Student: The target is probable ubiquitin carboxyl-terminal hydrolase MINDY-4.

Target sequence: MSEDGWGVVLFVMSLALSRGVDNVRADMDEPSNSLMGMHGYCTQELVNMIILGVANSNVFDGNKHLDGATVLKGISRRCRVGLLTLFEWYKYVEVGPSLKNPSLPVWVICSESHFTVLFAQDYRPLQNQLPFDLYFYDELANQDPRGGWTARVGSSFGDRGKCEGQNIPPLECVIETRWPGVKVNWNGHDPIL

Starting nanobody sequence: QVQLQESGGGLVQAGGSLRLSCAASGNTDRVYIMGWYRQAPGKEREFVASISLLGRTEYADSVKGRFTISRDNAKNTVYLQMNSLKPEDTAVYYCAVAEYNVYRNRFEIAYWGQGTQVTVSS

Predicted complex (target, then binder):
């Protein structure tokens, strides 16, 4: 058996022990939830623990009160690194302003269980000043150990906001959740999900 | 309200092949992950393979290289091509659909099929 499985387990345990197991449980909406999800999928709590140091179950800001006295706990910490996710494009979640507008122009991109680091060299993306350049790091990018590539984001075309059901790369759909209606020039790259 | 209909099970000799199919019908707007689980007599149900709406696949270690999962999104149908079958593959194979639980922020299995028997004789 590959030792890759041991590395992930040790990393997750280290995060939980660093935060404190009782604190990790208290971070979650349901303390009995596992940090590991369905086969091949990470939980939102794990992703949030890596990004924020707390295992929040949700990505919206503040708390949401549901009928029956249930409270869903959202983001209450200042975010240096943000999060964008394909699941918002599918309307499964709504990422709150704290994670969409972090203090640094750095985001973790979640596309199913595939993760990419997106960053900029200036604050234009956070200020919504078009055009701007984005840089991507992805360990899974083929034939380049760093997995890096670039994109230029510019003015929208009217129909670009309708990624669903089109042959548009999923990563472009994720970009549109933060910058609606923009056009993405991949500079000849073929972005990974 | 999603209904799952499996087909393609049966009796096959060791080393043989079978192709399972599972069609989803009803309100399929939220069908994201489709997959297969199996349960041998006296054992717990175990994961076999899954495929997402975007084509991302996962396999149990015991079937890697022998089984291939595929999906036709237009038909909401998932397929499992099972090659080099062994007697230990004998089980009831269940189609499953996972949906994103928006309150728990995770995929969870929402629907199961009735199962189809696969028997591999030595």
């Amino acid at each position: 058996m590959s030792e890759d499985g041991w590395g992930v387990v040790l990393f997750v345990m280290s995060l939980a022990l660093s935060r404190g197991v009782d604190n990790v449980r208290a971070d979650m909406d349901e303390p009995s939830n596992s940090l590991m999800g369905m086969h091949g999928y990470c939980t939102q709590e794990l992703v949030n623990m890596i990004i924020l140091g707390v295992a929040n179950s949700n990505v919206f800001d503040g708390n949401k009160h549901l009928d029956g006295a249930t409270v869903l706990k959202g983001i209450s910490r200042r975010c240096r690194v943000g999060l964008l996710t394909l699941f918002e494009w599918y309307k499964y979640v709504e990422v709150g302003p704290s994670l969409k507008n972090p203090s640094l122009p750095v985001w973790v991109i979640c596309s199913e269980s595939h993760f990419t680091v997106l960053f900029a060299q200036d604050y234009r993306p956070l200020q919504n000043q078009l055009p701007f350049d984005l840089y991507f790091y992805d360990e899974l990018a083929n034939q380049d150990p760093r997995g890096g590539w670039t994109a230029r984001v510019g003015s929208s075309f009217g129909d670009r906001g309708k990624c669903e059901g089109q042959n548009i790369p999923p990563l472009e759909c994720v970009i549109e959740t933060r910058w609606p209606g923009v056009k993405v020039n991949w500079n000849g790259h073929d972005p990974i999900l | 309200q999603v209904q799952l209909q499996e087909s393609g099970g049966g009796l096959v000799q060791a080393g043989g092949s079978l192709r399972l199919s599972c069609a989803a019908s009803g309100n399929t707007d939220r069908v994201y992950i489709m997959g297969w689980y199996r349960q041998a007599p006296g054992k717990e149900r175990e994961f076999v393979a899954s495929i997402s709406l975007l084509g991302r696949t996962e396999y149990a270690d015991s079937v890697k290289g022998r089984f291939t999962i595929s999906r036709d999104n237009a038909k909401n149908t998932v397929y499992l091509q099972m090659n080099s079958l062994k007697p230990e593959d004998t089980a009831v194979y269940y189609c499953a659909v996972a949906e994103y639980n928006v309150y728990r922020n995770r995929f969870e299995i929402a629907y199961w099929g009735q199962g189809t028997q696969v028997t591999v004789s030595s």

All structures and binding effects here are computed predictions, not laboratory measurements.

What happens when the binder takes S to G at position 52, L to I at 53 and L to G at 54?

Tutor: Predicted binding is far weaker. In the starting binder, S52 hydrogen-bonds to target E112, L54 rests against that same glutamate, and L53 meets target Y90. The mutant cannot be placed reliably. The glycines remove side chains that hold E112 and may loosen CDR2, though no single change can be blamed.

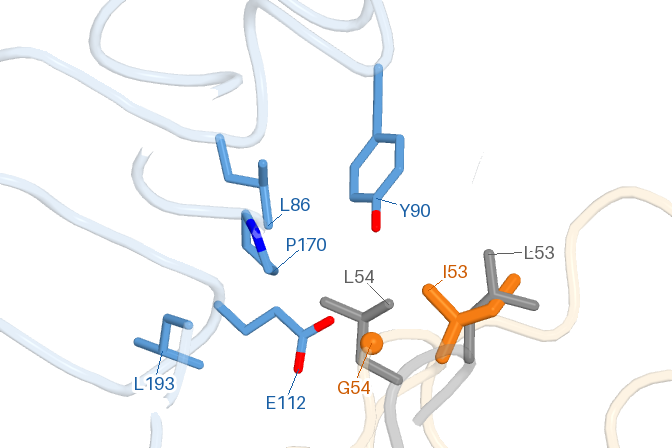
Binder changes L to G at 54 and L to I at 53, with old side chains gray, new ones orange, and target residues including Y90 and E112 blue. Only one of the repeated predictions is pictured each time, with dashes for its possible hydrogen bonds; a bond that most other predictions lack is treated as absent in the text.

Student: And L to I at position 53 alone?

Tutor: It is predicted to be harmless but no real help, so the starting design remains the current lead. The side chain trades target Y90 for target N167, suggesting that its contact with Y90 is dispensable.

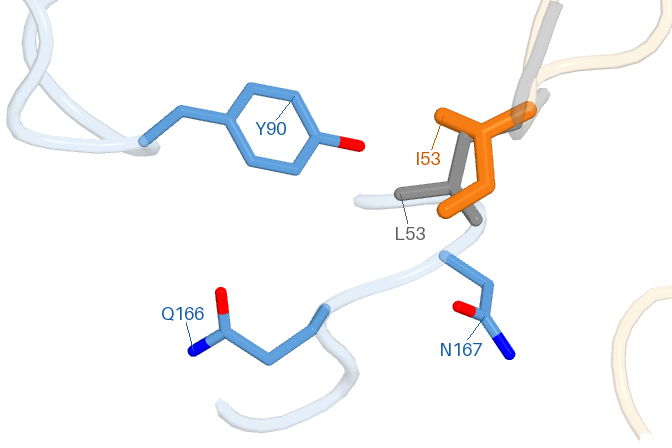
L to I at binder position 53, with target Y90, Q166 and N167.

Student: What about L to A at position 53, E to Y at 58 and Y to A at 100?

Tutor: That mutant comes out far behind in the prediction, with no dependable binding arrangement. Binder L53 normally touches target Y90, and binder E58 lies against target H39 and G40. Binder Y100 sits among target F87, Y92 and V93, a hydrophobic patch that alanine could hardly cover. That is a plausible cause, but it is not isolated.

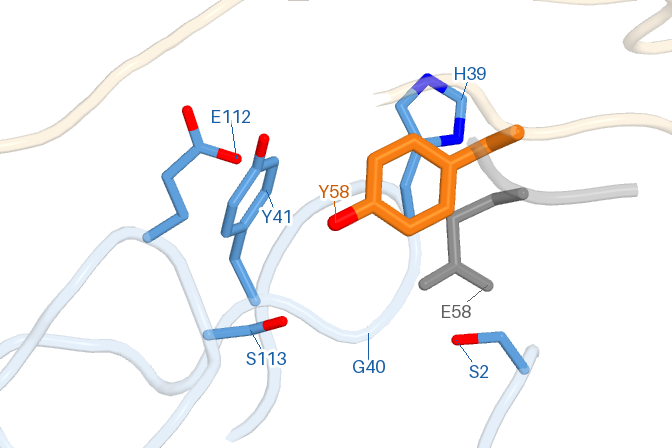
E to Y at binder position 58, with target H39, G40 and Y41.

Student: How does R to L at position 30 fare, together with L to I at 53 and Y to R at 103?

Tutor: Computed binding goes up, and this mutant becomes the current lead. Binder R30 only grazes target Y92, whereas L30 settles against target Y90 and Y92, whose rings should suit a hydrophobic neighbor. Binder I53 and R103 make lighter contacts than their predecessors, and binder E58 loses target G40. The leucine may explain the gain, but the changes arrive together.

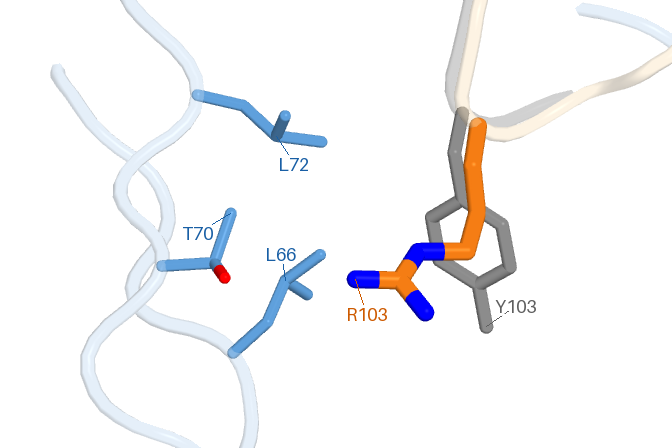
Y to R at binder position 103, with target L66, T70 and L72.

Student: What follows from D to Q at position 29, L to F at 54 and R to Y at 104?

Tutor: This is a much poorer predicted binder, and its placement is uncertain. In the current lead, D29 just brushes target N167, but L54 nestles among target L86, E112, I168 and L193. Binder R104 forms a salt bridge with target E30 and a hydrogen bond with target N33. Phenylalanine may crowd the leucine's space, and tyrosine lacks arginine's charge.

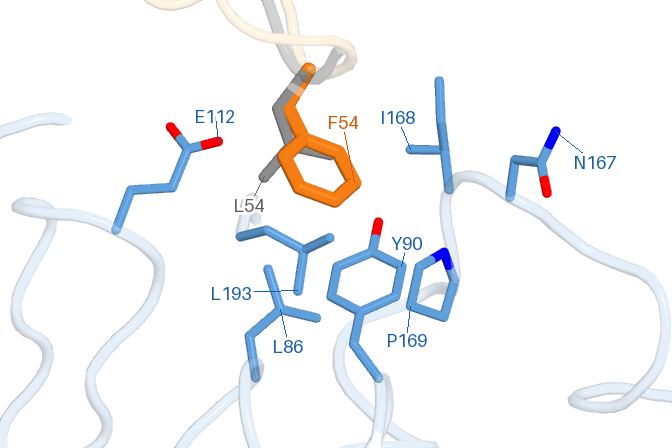
L to F at binder position 54, overlaid on the earlier design's pose, with target L86, E112, I168 and L193.

Student: And E to Y at position 58 by itself?

Tutor: It comes out ahead in the prediction and joins the current lead. Where glutamate touches only target H39, the ring covers both H39 and G40, so a broad, uncharged side chain seems to suit this loop. Binder R56 also gains a hydrogen bond to the backbone of target S111 while losing its packing against E112, and binder R103 closes in on target L66.

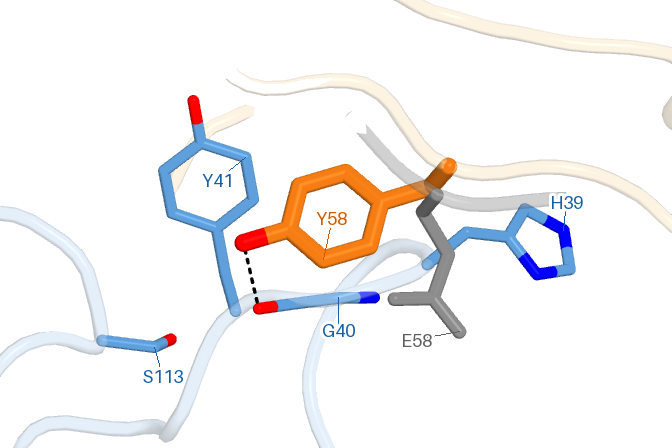
E to Y at binder position 58, with target H39, G40, Y41 and S113.

Student: What about S to Y at position 52, Y to K at 100 and R to L at 104?

Tutor: Computed binding goes down sharply, and no convincing complex emerges. The changes threaten binder S52's hydrogen bond to target E112, put a charge beside target F87, Y92 and V93, and remove the partner of target E30. Any of these could contribute.

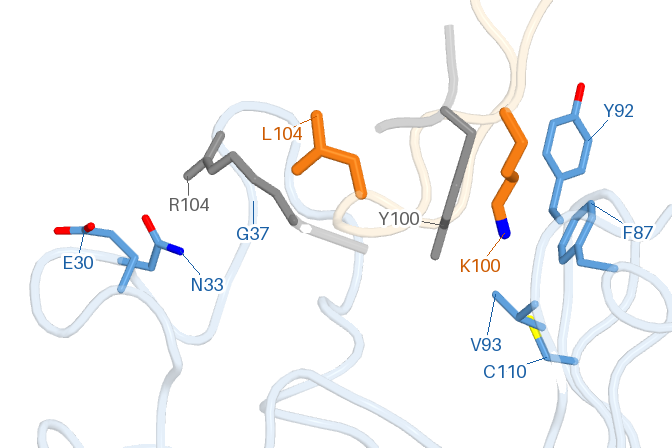
Binder changes Y to K at 100 and R to L at 104, with target E30, N33, F87, Y92 and V93.

Student: What does V to P at position 102 do?

Tutor: Predicted binding is about the same, and the current lead keeps valine. Proline gives up target Y92 and only skims target L72, while binder Y32 picks up Y92. Small shifts like this may offset the loss.

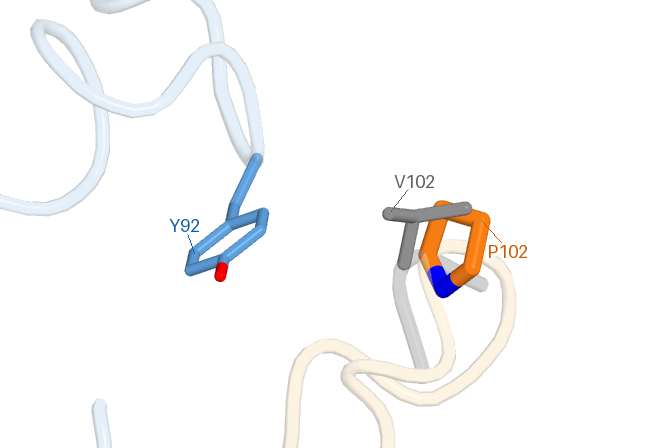
V to P at binder position 102, with target Y92.

Student: How about S to L at position 50, R to P at 56 and Y to K at 100?

Tutor: The combination is predicted to be very harmful, leaving no trustworthy pose. Binder S50 hardly reaches target H39, but binder R56 hydrogen-bonds to target S111, H114 and the L193 backbone, and pairs with E112's charge. Proline cannot supply that network, and lysine again seems ill suited to the hydrophobic patch under binder Y100.

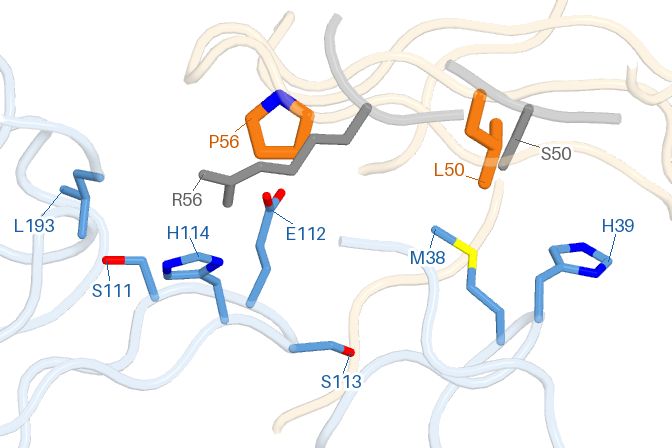
Binder changes R to P at 56 and S to L at 50, with target H39, S111, E112 and H114.

Student: And R to S at position 56, Y to N at 58 and F to R at 107?

Tutor: This mutant falls far behind in the prediction, and its contacts cannot be read with confidence. Serine is probably too short for binder R56's network, asparagine offers target H39 and G40 less surface, and arginine brings charge to where binder F107 meets target Y41, F87 and Y92. Their separate costs are unknown.

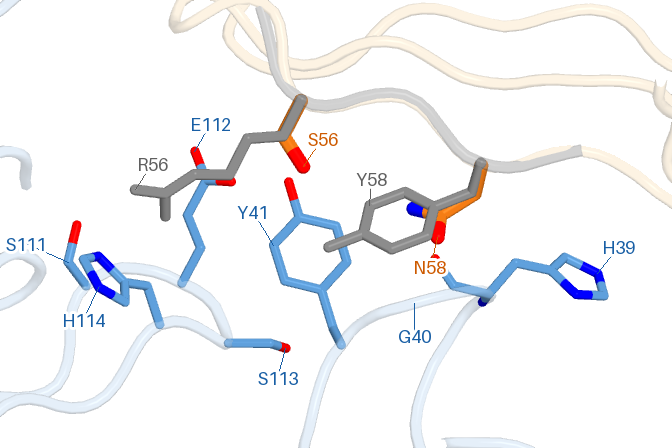
Binder changes R to S at 56 and Y to N at 58, overlaid on the earlier design's pose, with target H39, G40, S111 and E112.

Student: What happens with S to N at position 50, Y to F at 100 and V to P at 102?

Tutor: Predicted binding is stronger, and all three enter the current lead. The longer N50 hydrogen-bonds to the backbone of target H39, a residue serine scarcely touches. Binder F100 keeps target Y92 and V93, though not F87, and binder Y32 again picks up Y92 as P102 leaves it. Since proline alone makes little difference, the new hydrogen bond or the less polar ring may be responsible.

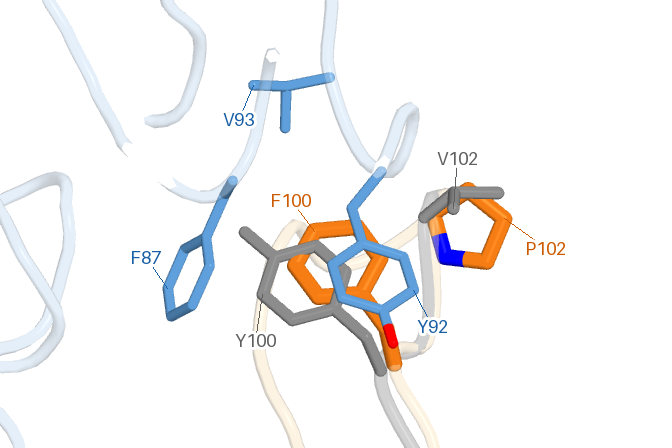
Binder changes Y to F at 100 and V to P at 102, with target F87, Y92 and V93.

Student: What about L to E at position 54?

Tutor: It is a poorer predicted binder than the current lead. Glutamate keeps target L86 and hydrogen-bonds to Y90, but leaves E112, I168 and L193. Binder R56 also loses its bonds to target S111, and binder R104 its salt bridge to target E30. A negative charge probably sits badly in a largely hydrophobic site beside another glutamate.

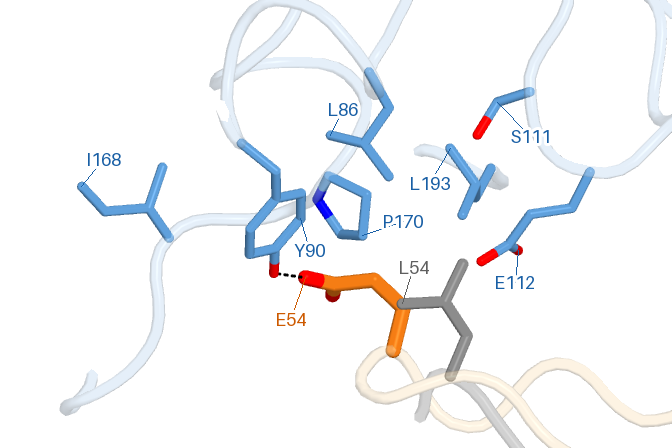
L to E at binder position 54, with target L86, Y90, E112 and I168.

Student: And L to Y at position 30?

Tutor: Computed binding drops steeply. In the current lead L30 now rests on target N167, whereas tyrosine finds no stable partner. Binder L54 loses target L193, and the salt bridge from binder R104 to target E30 breaks. The rigid ring may shift the binder, but these contacts do not fully explain so large a fall.

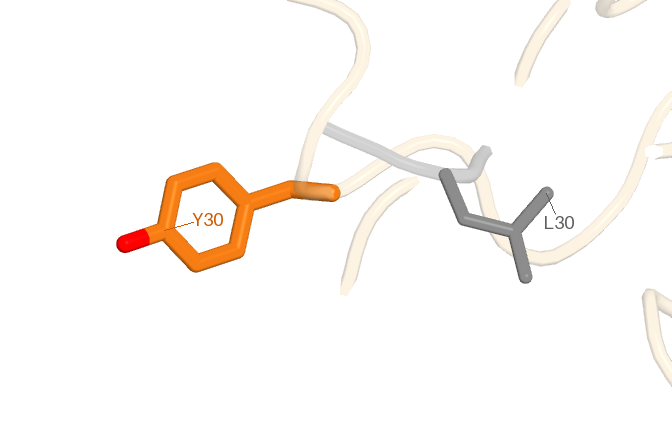
L to Y at binder position 30, with the old binder overlaid on the new pose and no target residue near enough to draw.

Student: What if L to Y at position 30 comes with Y to Q at 32 and R to Y at 56?

Tutor: Predicted binding is again far weaker than the current lead's. Binder Y30 only brushes target Y92. Binder Q32 hydrogen-bonds to Y92 but lacks tyrosine's contacts with target F87 and E112. Binder Y56 lies against target E112, H114 and L193, without arginine's salt bridge or bonds to S111. Depriving E112 of polar partners may hurt, although the change at 30 is very costly even alone.

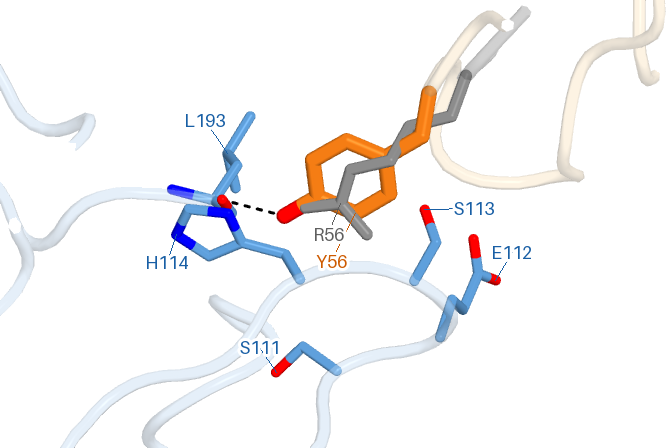
R to Y at binder position 56, with target S111, E112, H114 and L193.

Student: What does F to G at position 107 do?

Tutor: It is predicted to be very harmful, and the binder no longer finds a reliable position. Binder F107 lies against target F87 and Y92. Glycine removes that aromatic packing and may also make CDR3 too flexible.

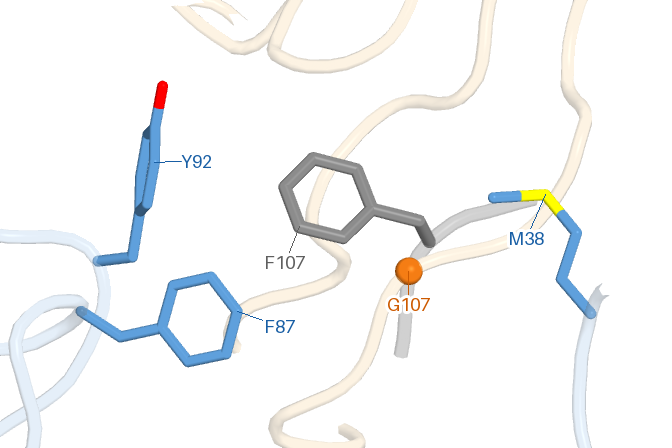
F to G at binder position 107, with target M38, F87 and Y92.

Student: Which design is best overall?

Tutor: The current lead, a far better predicted binder than the start. It carries L30, N50, I53, Y58, F100, P102 and R103.

Final sequence: QVQLQESGGGLVQAGGSLRLSCAASGNTDLVYIMGWYRQAPGKEREFVANISILGRTYYADSVKGRFTISRDNAKNTVYLQMNSLKPEDTAVYYCAVAEFNPRRNRFEIAYWGQGTQVTVSS

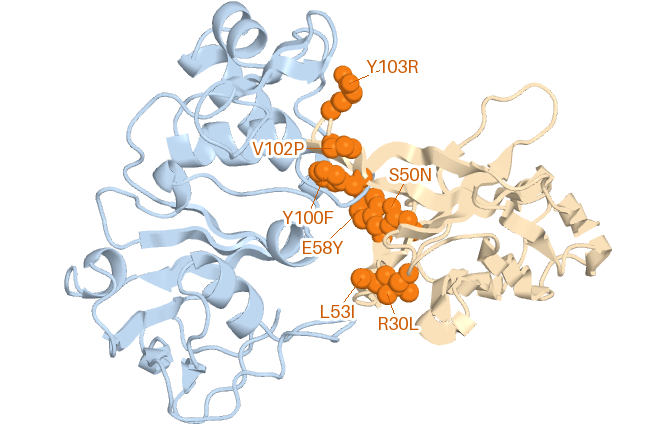
The final complex, with the target pale blue, the binder pale orange and side chains that differ from the start as orange spheres.

Student: So what does this target want from a binder?

Tutor: The predictions favor aromatic rings at binder positions 32, 100 and 107, against the target patch of F87, Y90, Y92 and V93. They favor polar partners for target E112, supplied by binder Y32, S52 and R56, with a hydrophobic leucine at 54 alongside. Target H39 and G40 suit a tyrosine at binder position 58, and perhaps an asparagine at 50. Binder R104 and R106 complement target E30 and E45, though neither is changed alone.

Binder positions 53 and 102 tolerate isoleucine and proline, respectively. Single changes argue against tyrosine at 30, glutamate at 54 and glycine at 107. The case for keeping binder Y32, S52, R56, R104 and a ring at 100 is less certain, because it rests on their modelled contacts and on mutants with several changes.